The target is a VRR-NUC domain-containing protein from Acetobacteraceae: MIAHTEDRLHQHIWNALQFILPAGAVPQSFENRQNGAREGARRKARGCLPGWPDLGIVWNERTYYIELKAPKGRLSPEQKVKHAELRAAGAKVGVCRSLDEVIDFLRSVGMPVRAEVMA

The starting binder is a nanobody: EVQLVESGGGLVQPGGSLTLSCAASGFTFSDRSMAWYRQAPGKKRELVAGVLVSGIVSYMDSVKGRFTISRDNAKNSVYLQMNSLRAEDTAVYYCAALISLGISIGKFYWGQGTLVTVSS

In silico complex, binder last:
């Protein structure tokens, strides 16, 4: 199922980040799921906004966000809007479907990721 | 009960080599990402090298090109080949196994450590 696939991907990526990020990087996982309209309204009232990416990293005075998607998963309208806002504010935002794509994205935006294929 | 037993530490001259070994038991070895950490006196414990279940390896910048992490699933062991050793590599080296606890941040099991001394 897509939900289980994304949860497994999320855990896989989070565990890998513990090993591959450069010194001083500060990763954080975010959860933006609503548990019904009443809980969603309470979270929104406290500033929990929809569409926020799954992962964030702060390193060397830069901010990086990663949206994780199963192979056939699509961005929601809220995610598309939030990603545009974050990029306009200067953050680097990638949409990734695998660990390889996460590594490629972070390197493409200037992070020296400590990852090699085992010989 | 999880056990991680390091060996191979010792006294070595600058420029020398050592191979650290870590024998693991009490879990399915091939399912776990493994790492070597080190801690010098008065310093924070730091990641030296990791080997992920995905087959990706990671090295801290100062050891890249000098150290090689590897694993042997038949022997439930992880190794750290350390070449071109420098005085700054002096530390207690710890074998670590990543524990996955669902979506929550996992923790590591740690060995007791093996001392590596590189004489200046």
């Amino acid at each position: 199922m897509i939900a289980h696939t994304e949860d497994r991907l999320h855990q896989h990526i989070w565990n890998a980040l513990q090993f591959i990020l450069p010194a001083g990087a500060v990763p954080q996982s975010f959860e933006n799921r609503q548990n019904g309209a009443r809980e969603g309204a309470r979270r929104k009232a406290r500033g929990c906004l929809p569409g926020w990416p799954d992962l964030g990293i702060v390193w060397n005075e830069r901010t990086y966000y990663i949206e994780l998607k199963a192979p056939k998963g699509r961005l929601s309208p809220e995610q598309k809007v939030k990603h545009a806002e974050l990029r306009a504010a200067g953050a680097k935002v990638g949409v990734c479907r695998s660990l390889d794509e996460v590594i490629d994205f972070l390197r493409s935006v200037g992070m020296p990721v400590r990852a090699e294929v085992m010989a | 009960e999880v056990q991680l037993v390091e060996s191979g530490g010792g006294l070595v001259q600058p420029g020398g080599s050592l191979t650290l070994s870590c024998a693991a038991s009490g879990f399915t070895f091939s399912d776990r990402s493994m790492a070597w950490y080190r801690q010098a006196p008065g310093k924070k414990r730091e990641l030296v090298a990791g080997v992920l279940v995905s087959g990706i390896v990671s090295y801290m910048d100062s050891v890249k090109g000098r150290f090689t992490i590897s694993r042997d699933n038949a022997k439930n062991s992880v190794y750290l080949q350390m070449n071109s050793l420098r005085a700054e590599d002096t530390a207690v080296y710890y074998c670590a196994a990543l524990i996955s606890l669902g979506i929550s941040i996992g923790k590591f099991y740690w060995g007791q450590g093996t001392l590596v001394t590189v004489s200046s």

Numbering runs sequentially along each chain, with no antibody scheme. All structures and binding outcomes here are computed predictions, and none is measured.

The site centres on target Phe19, a helix residue surrounded by binder Ser33, Ala35, Leu47, Leu52, Ser58, Leu98 and Phe108. Beside it, CDR2 follows a target loop, with binder Gly55 and Val57 hydrogen-bonded, backbone to backbone, to Met118 and Glu116. Framework Asp61 and Lys64 form salt bridges with target Arg114 and Glu116.

The first variant is L52F+S58L, and its predicted affinity trails far behind that of the start. Binder Leu52 lies against target Ala16 and Phe19, while Ser58 hydrogen-bonds to the target backbone at Phe19 and Arg114. The variant cannot be placed reliably. Both replacements add bulk and one removes a hydroxyl, so crowding and lost hydrogen bonds are both plausible causes.

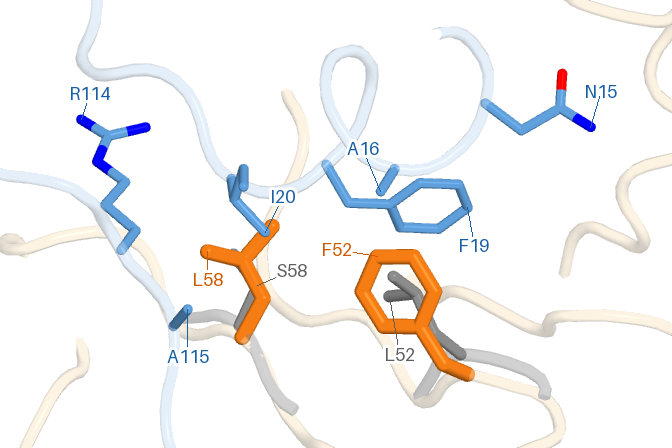
S58L and L52F, overlaid on the earlier pose near target Ala16, Phe19 and Arg114, with old side chains gray, new ones orange and target residues blue. Throughout, dashed lines are the polar contacts of just the one model drawn; the text counts only contacts that most of the models share.

Under S58G+I103L, predicted binding is far worse, with no dependable pose. Binder Ile103 has no lasting target contact to lose, which points suspicion at position 58. Glycine cannot crowd anything, so the missing serine hydroxyl may be trouble enough.

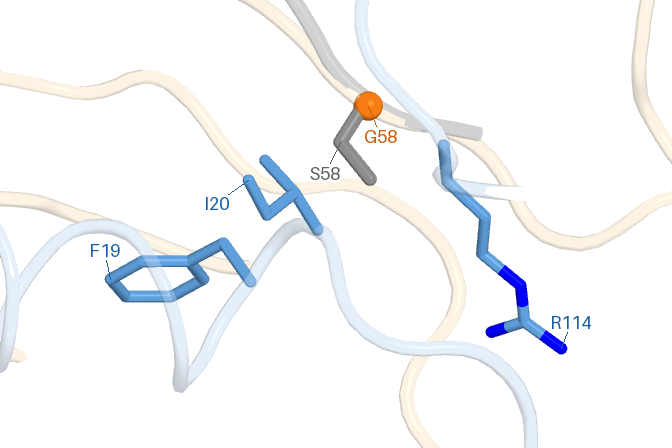
S58G beside target Phe19, Ile20 and Arg114.

With G50Q+I56H+S58Q built in, the nanobody is expected to be a far looser partner, and its placement is uncertain. Binder Gly50 only grazes target Phe19, but a glutamine may not fit there. Histidine puts a polar ring where Ile56 meets the nonpolar target residues Leu99 and Ala115, and Gln58 is probably too long to mimic serine.

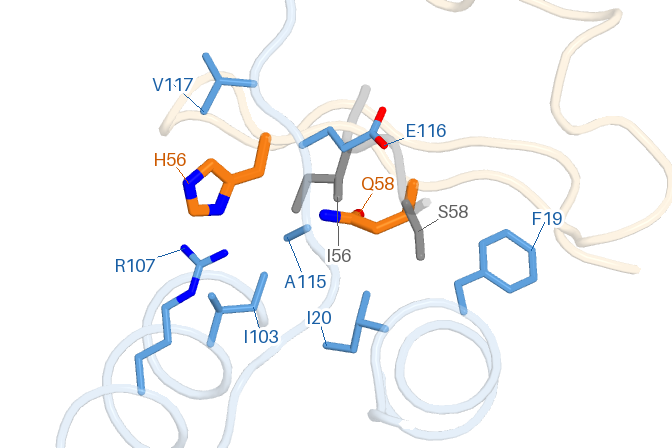
I56H and S58Q near target Phe19, Ala115 and Glu116.

The affinity computed for V51W+S58N falls far below that of the start, and no convincing complex emerges. Binder Val51 rests against target Met118, where tryptophan would need much more room. Asparagine at 58 can still donate hydrogen bonds, though with a different reach and geometry from a hydroxyl.

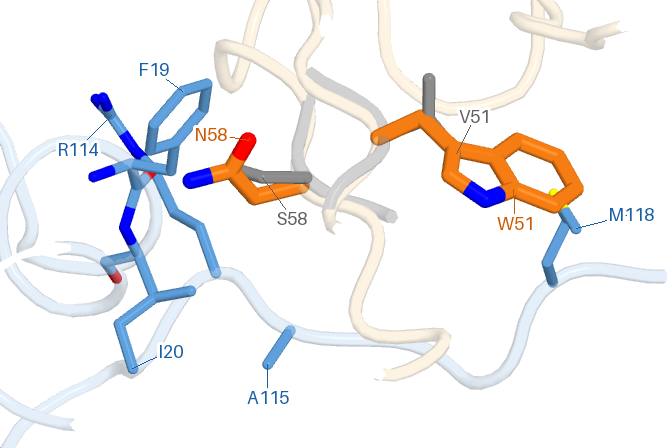
S58N and V51W, overlaid on the earlier pose near target Phe19, Arg114 and Met118.

Under G55V+S58E, modelled binding is far worse, again without a trustworthy pose. A branched valine may distort the backbone where binder Gly55 pairs with target Met118. Glutamate at 58 cannot donate to backbone carbonyls and would bring a charge up against target Phe19.

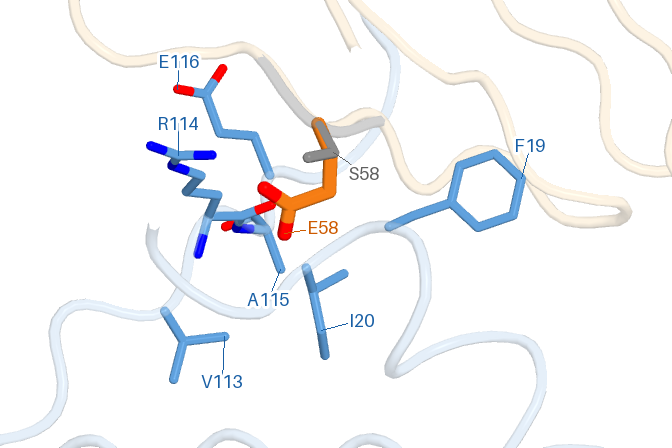
S58E, overlaid on the earlier pose near target Phe19, Arg114 and Glu116.

G50I+L52W makes a far looser predicted partner, even with Ser58 intact. There is no reliable pose to inspect, but both replacements enlarge residues bordering target Phe19 and may fill the space its ring needs.

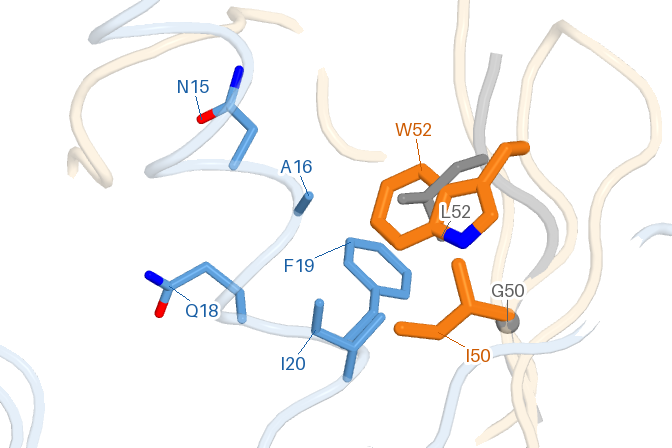
L52W and G50I, overlaid on the earlier pose near target Ala16 and Phe19.

The predicted affinity conferred by R32E+I105D roughly equals that of the start, which remains the best design so far. Binder position 32 makes no stable contact with either charge. Asp105 gives up the isoleucine's packing against target Trp14, while binder Leu98 gains contact with target Gln18 and Ser100 hydrogen-bonds to target Asn15. Either the lost packing matters little or these gains offset it.

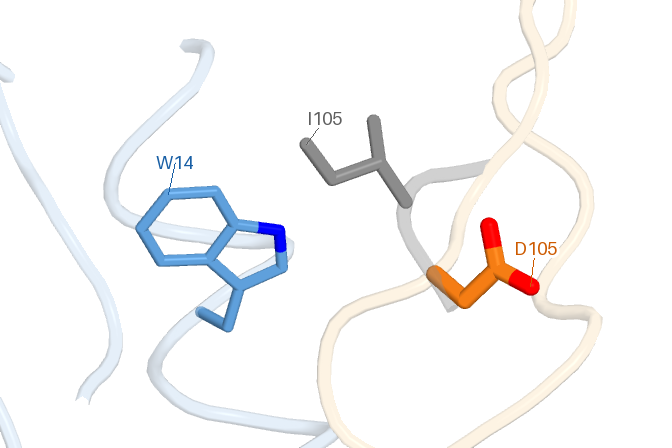
I105D beside target Trp14.

Under S104G+I105D+G106N, computed binding is essentially unaffected, and the variant is set aside. Binder position 105 again lets go of target Trp14, but Asn106 now lies against that residue and Gly104 brushes it. Ser58 also gains packing with target Arg114. This stretch of CDR3 seems able to trade one contact for another.

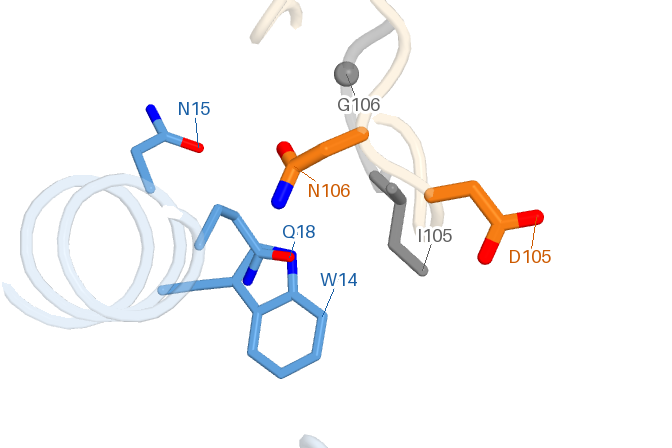
G106N and I105D near target Trp14, Asn15 and Gln18.

If M34F+L52Y+V57M is introduced, the target is predicted to find the binder a far looser partner, with no settled pose. Binder Met34 hardly reaches target Phe19 and normally points into the nanobody core. Tyrosine puts another large ring at 52, and methionine replaces a valine well suited to strand-like pairing with target Glu116. Any of these could be responsible.

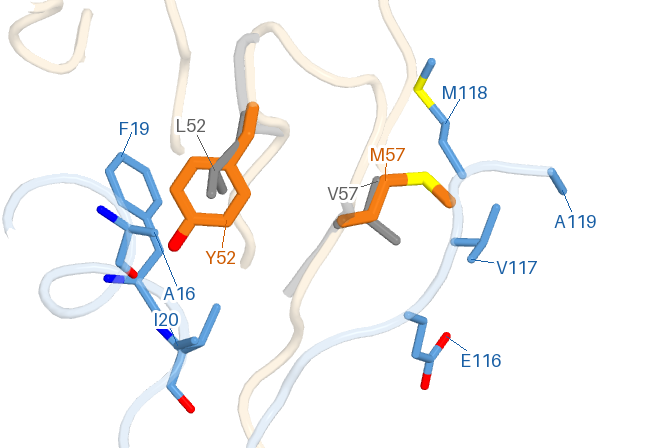
L52Y and V57M, overlaid on the earlier pose near target Phe19, Glu116 and Met118.

The affinity modelled for L52V+S54T also lags far behind the start, and the binder cannot be docked with confidence. Both changes are conservative, and binder Ser54 only skims target His12 and Leu99. Valine may be too short to reach target Ala16 and Phe19, which would suggest that position 52 needs leucine's particular shape, although Thr54 could share the blame.

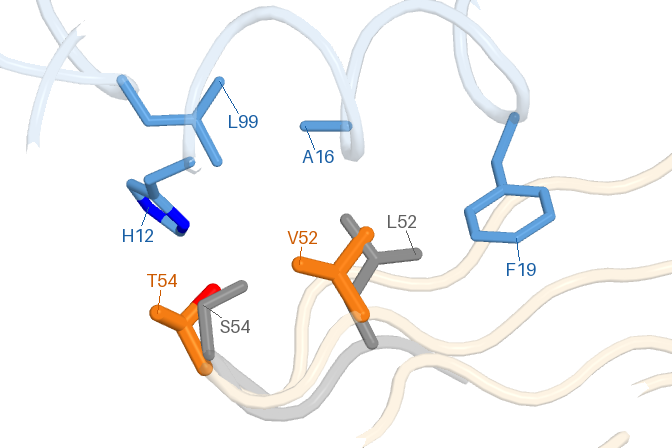
L52V and S54T near target His12, Ala16, Phe19 and Leu99.

Under S54G+G102A+I105Q, predicted binding is about the same, so the start is retained. None of the new residues holds a steady contact, and binder Ile56 loses touch with target Leu99. Once more, giving up the packing of Ile105 against target Trp14 carries no evident cost.

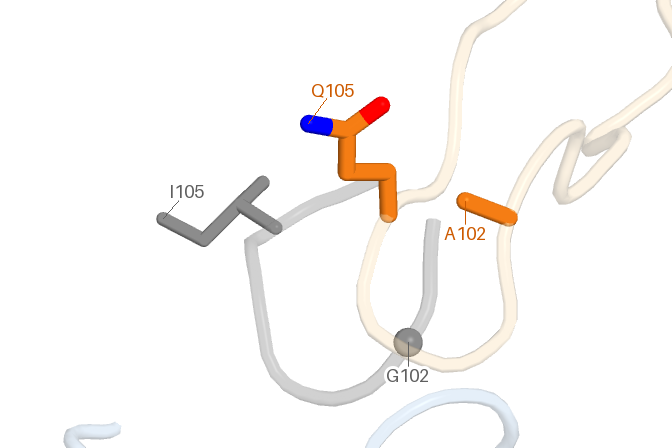
I105Q and G102A, with the old binder overlaid on the new pose and no target residue near enough to draw.

With L98V+G106V+F108Y, the nanobody is expected to be a tighter partner, and this becomes the best design so far. Val98 keeps target Phe19 but loses the leucine's packing against Asn15. Val106 lightly touches target Trp14, Asn15 and Gln18, while Tyr108 leaves Phe19 and just reaches Gln18. Elsewhere, binder Ser33 and Ser100 gain hydrogen bonds to Asn15, and binder Ile103 meets target Asp7. The benefit may come from CDR3 settling differently along the helix, though no single replacement can be credited.

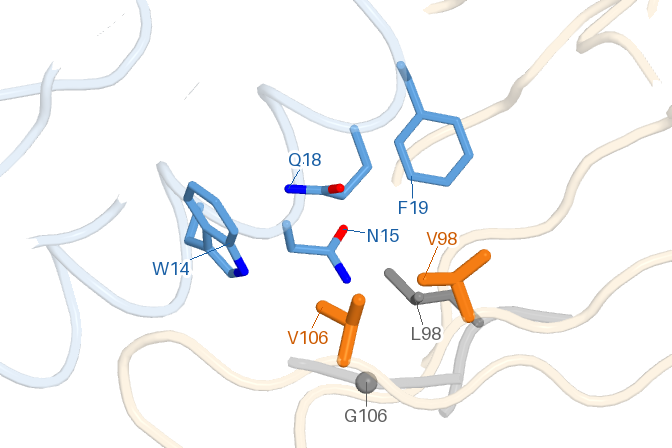
L98V and G106V near target Trp14, Asn15, Gln18 and Phe19.

The predicted affinity conferred by S58V+S100Q trails far behind this new best, and the pose becomes unreliable. Valine removes the hydroxyl that bonds to the backbone of target Phe19. Binder Ser100 sits against target Gln11 and bonds to Asn15, an arrangement that the longer glutamine may be unable to keep.

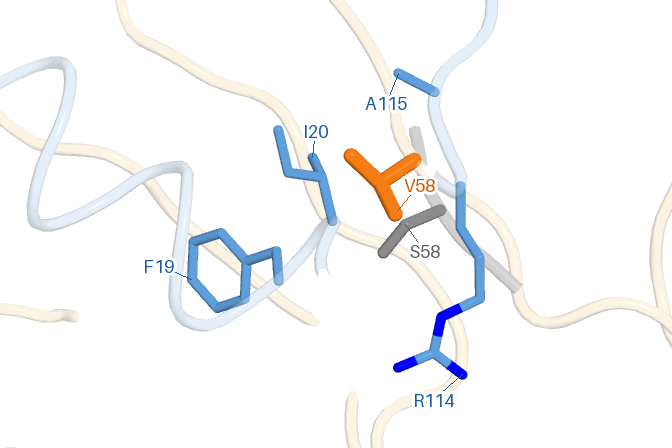
S58V near target Phe19, Ile20, Arg114 and Ala115.

Under G55A+G102S, computed binding is better, and both replacements are carried forward. Ala55 preserves the backbone hydrogen bond to target Met118, so glycine is not required there. Ser102 loses the glycine's backbone bond to target Gln11, and binder Ser104 stops packing against target Trp14, while Val98 gains a backbone hydrogen bond to target Asn15. These mixed changes do not clearly explain the improvement.

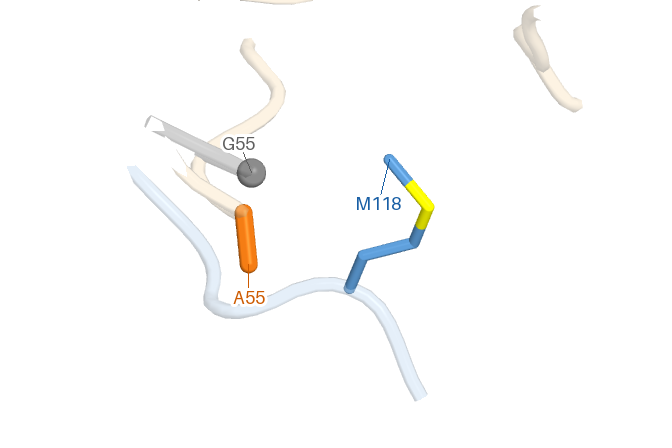
G55A beside target Met118.

Adding S58R+S102A gives a far looser predicted partner with no credible pose. Binder Ser102 has only a glancing contact with target Gln11, so the likelier cause is the long, charged arginine in the spot where Ser58 bonds to the target backbone.

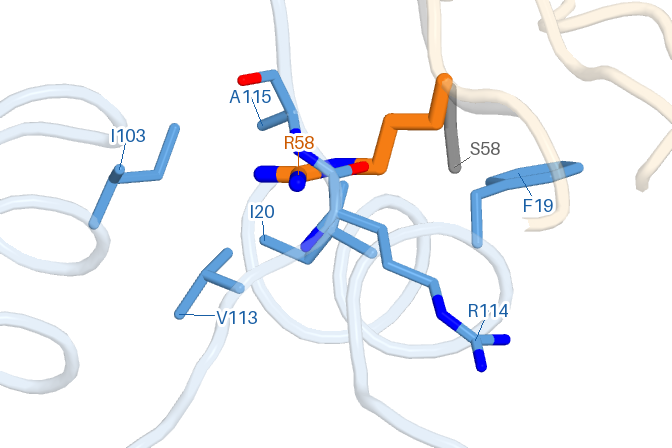
S58R, overlaid on the earlier pose near target Phe19, Ile20 and Arg114.

The affinity predicted for D31N+S33N exceeds that of the best design so far, and the pair is kept. Asn33, like the serine, hydrogen-bonds to target Asn15 and lies against Phe19, while binder position 31 has no steady contact before or after. Further away, binder Ser104 gains packing and a hydrogen bond with target Glu31, and Ser58 loses its packing against Phe19. The effect may therefore be indirect, through a small shift of the loops or the removal of a negative charge.

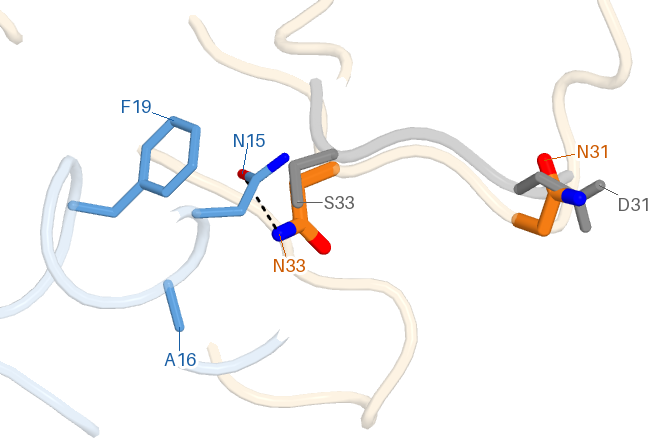
S33N and D31N with target Asn15, Ala16 and Phe19.

Under N33L+S104H, modelled binding is far worse. Leu33 touches target Asn15, Ala16 and Phe19, but its side chain cannot hydrogen-bond. His104 gives up the serine's backbone bond to target Trp14 and instead bonds to the target backbone at Ser29 and Glu31. CDR2 exchanges several packing contacts, and binder Val98 loses its bond to Asn15. The new packing apparently cannot make up for the lost polar contacts around Asn15, although either replacement could drive the decline.

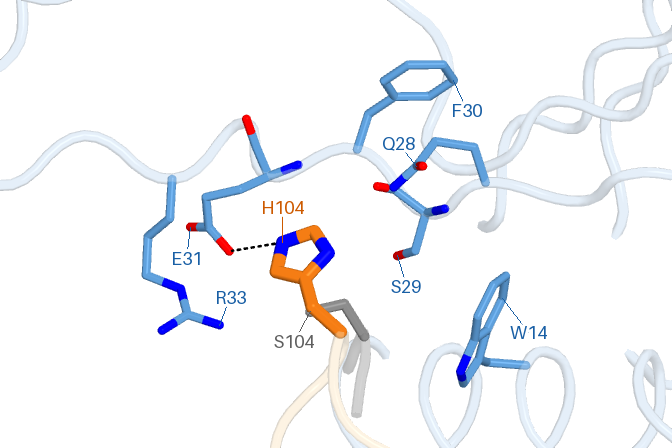
S104H near target Trp14, Ser29, Phe30 and Glu31.

The best design overall carries D31N+S33N+G55A+L98V+G102S+G106V+F108Y and is predicted to bind far better than the start, with a confidently modelled interface. Its sequence is: EVQLVESGGGLVQPGGSLTLSCAASGFTFSNRNMAWYRQAPGKKRELVAGVLVSAIVSYMDSVKGRFTISRDNAKNSVYLQMNSLRAEDTAVYYCAAVISLSISIVKYYWGQGTLVTVSS

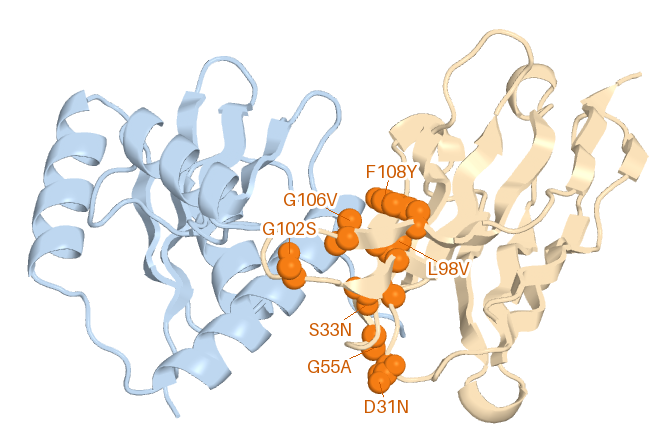
The final complex, with the target pale blue, the binder pale orange and side chains that differ from the start as orange spheres.

The predictions favor a binder that encloses target Phe19 with small or medium side chains: Asn33, Ala35, Leu47, Leu52 and Val98. They favor keeping the shape of Leu52 and the small hydroxyl of Ser58. Every variant that changes either, to something larger or smaller, fares far worse, although always alongside other replacements. Along the target loop, they favor a small residue at binder 55 and valine at 57 for backbone pairing with Met118 and Glu116, a nonpolar Ile56 between them, and Asp61 and Lys64 opposite target Arg114 and Glu116.

On the helix, the preferred design surrounds target Asn15 with hydrogen bonds from binder Asn33, Ser100 and the Val98 backbone. Binder Ile103 and Val106 add nonpolar packing, and Ser104 reaches target Trp14 and Glu31. CDR1 and CDR3 offer the most room for change, provided those polar contacts survive. The predictions argue against adding bulk to CDR2 around Phe19, and against trading the hydrogen bonds at Asn15 for hydrophobic contact alone.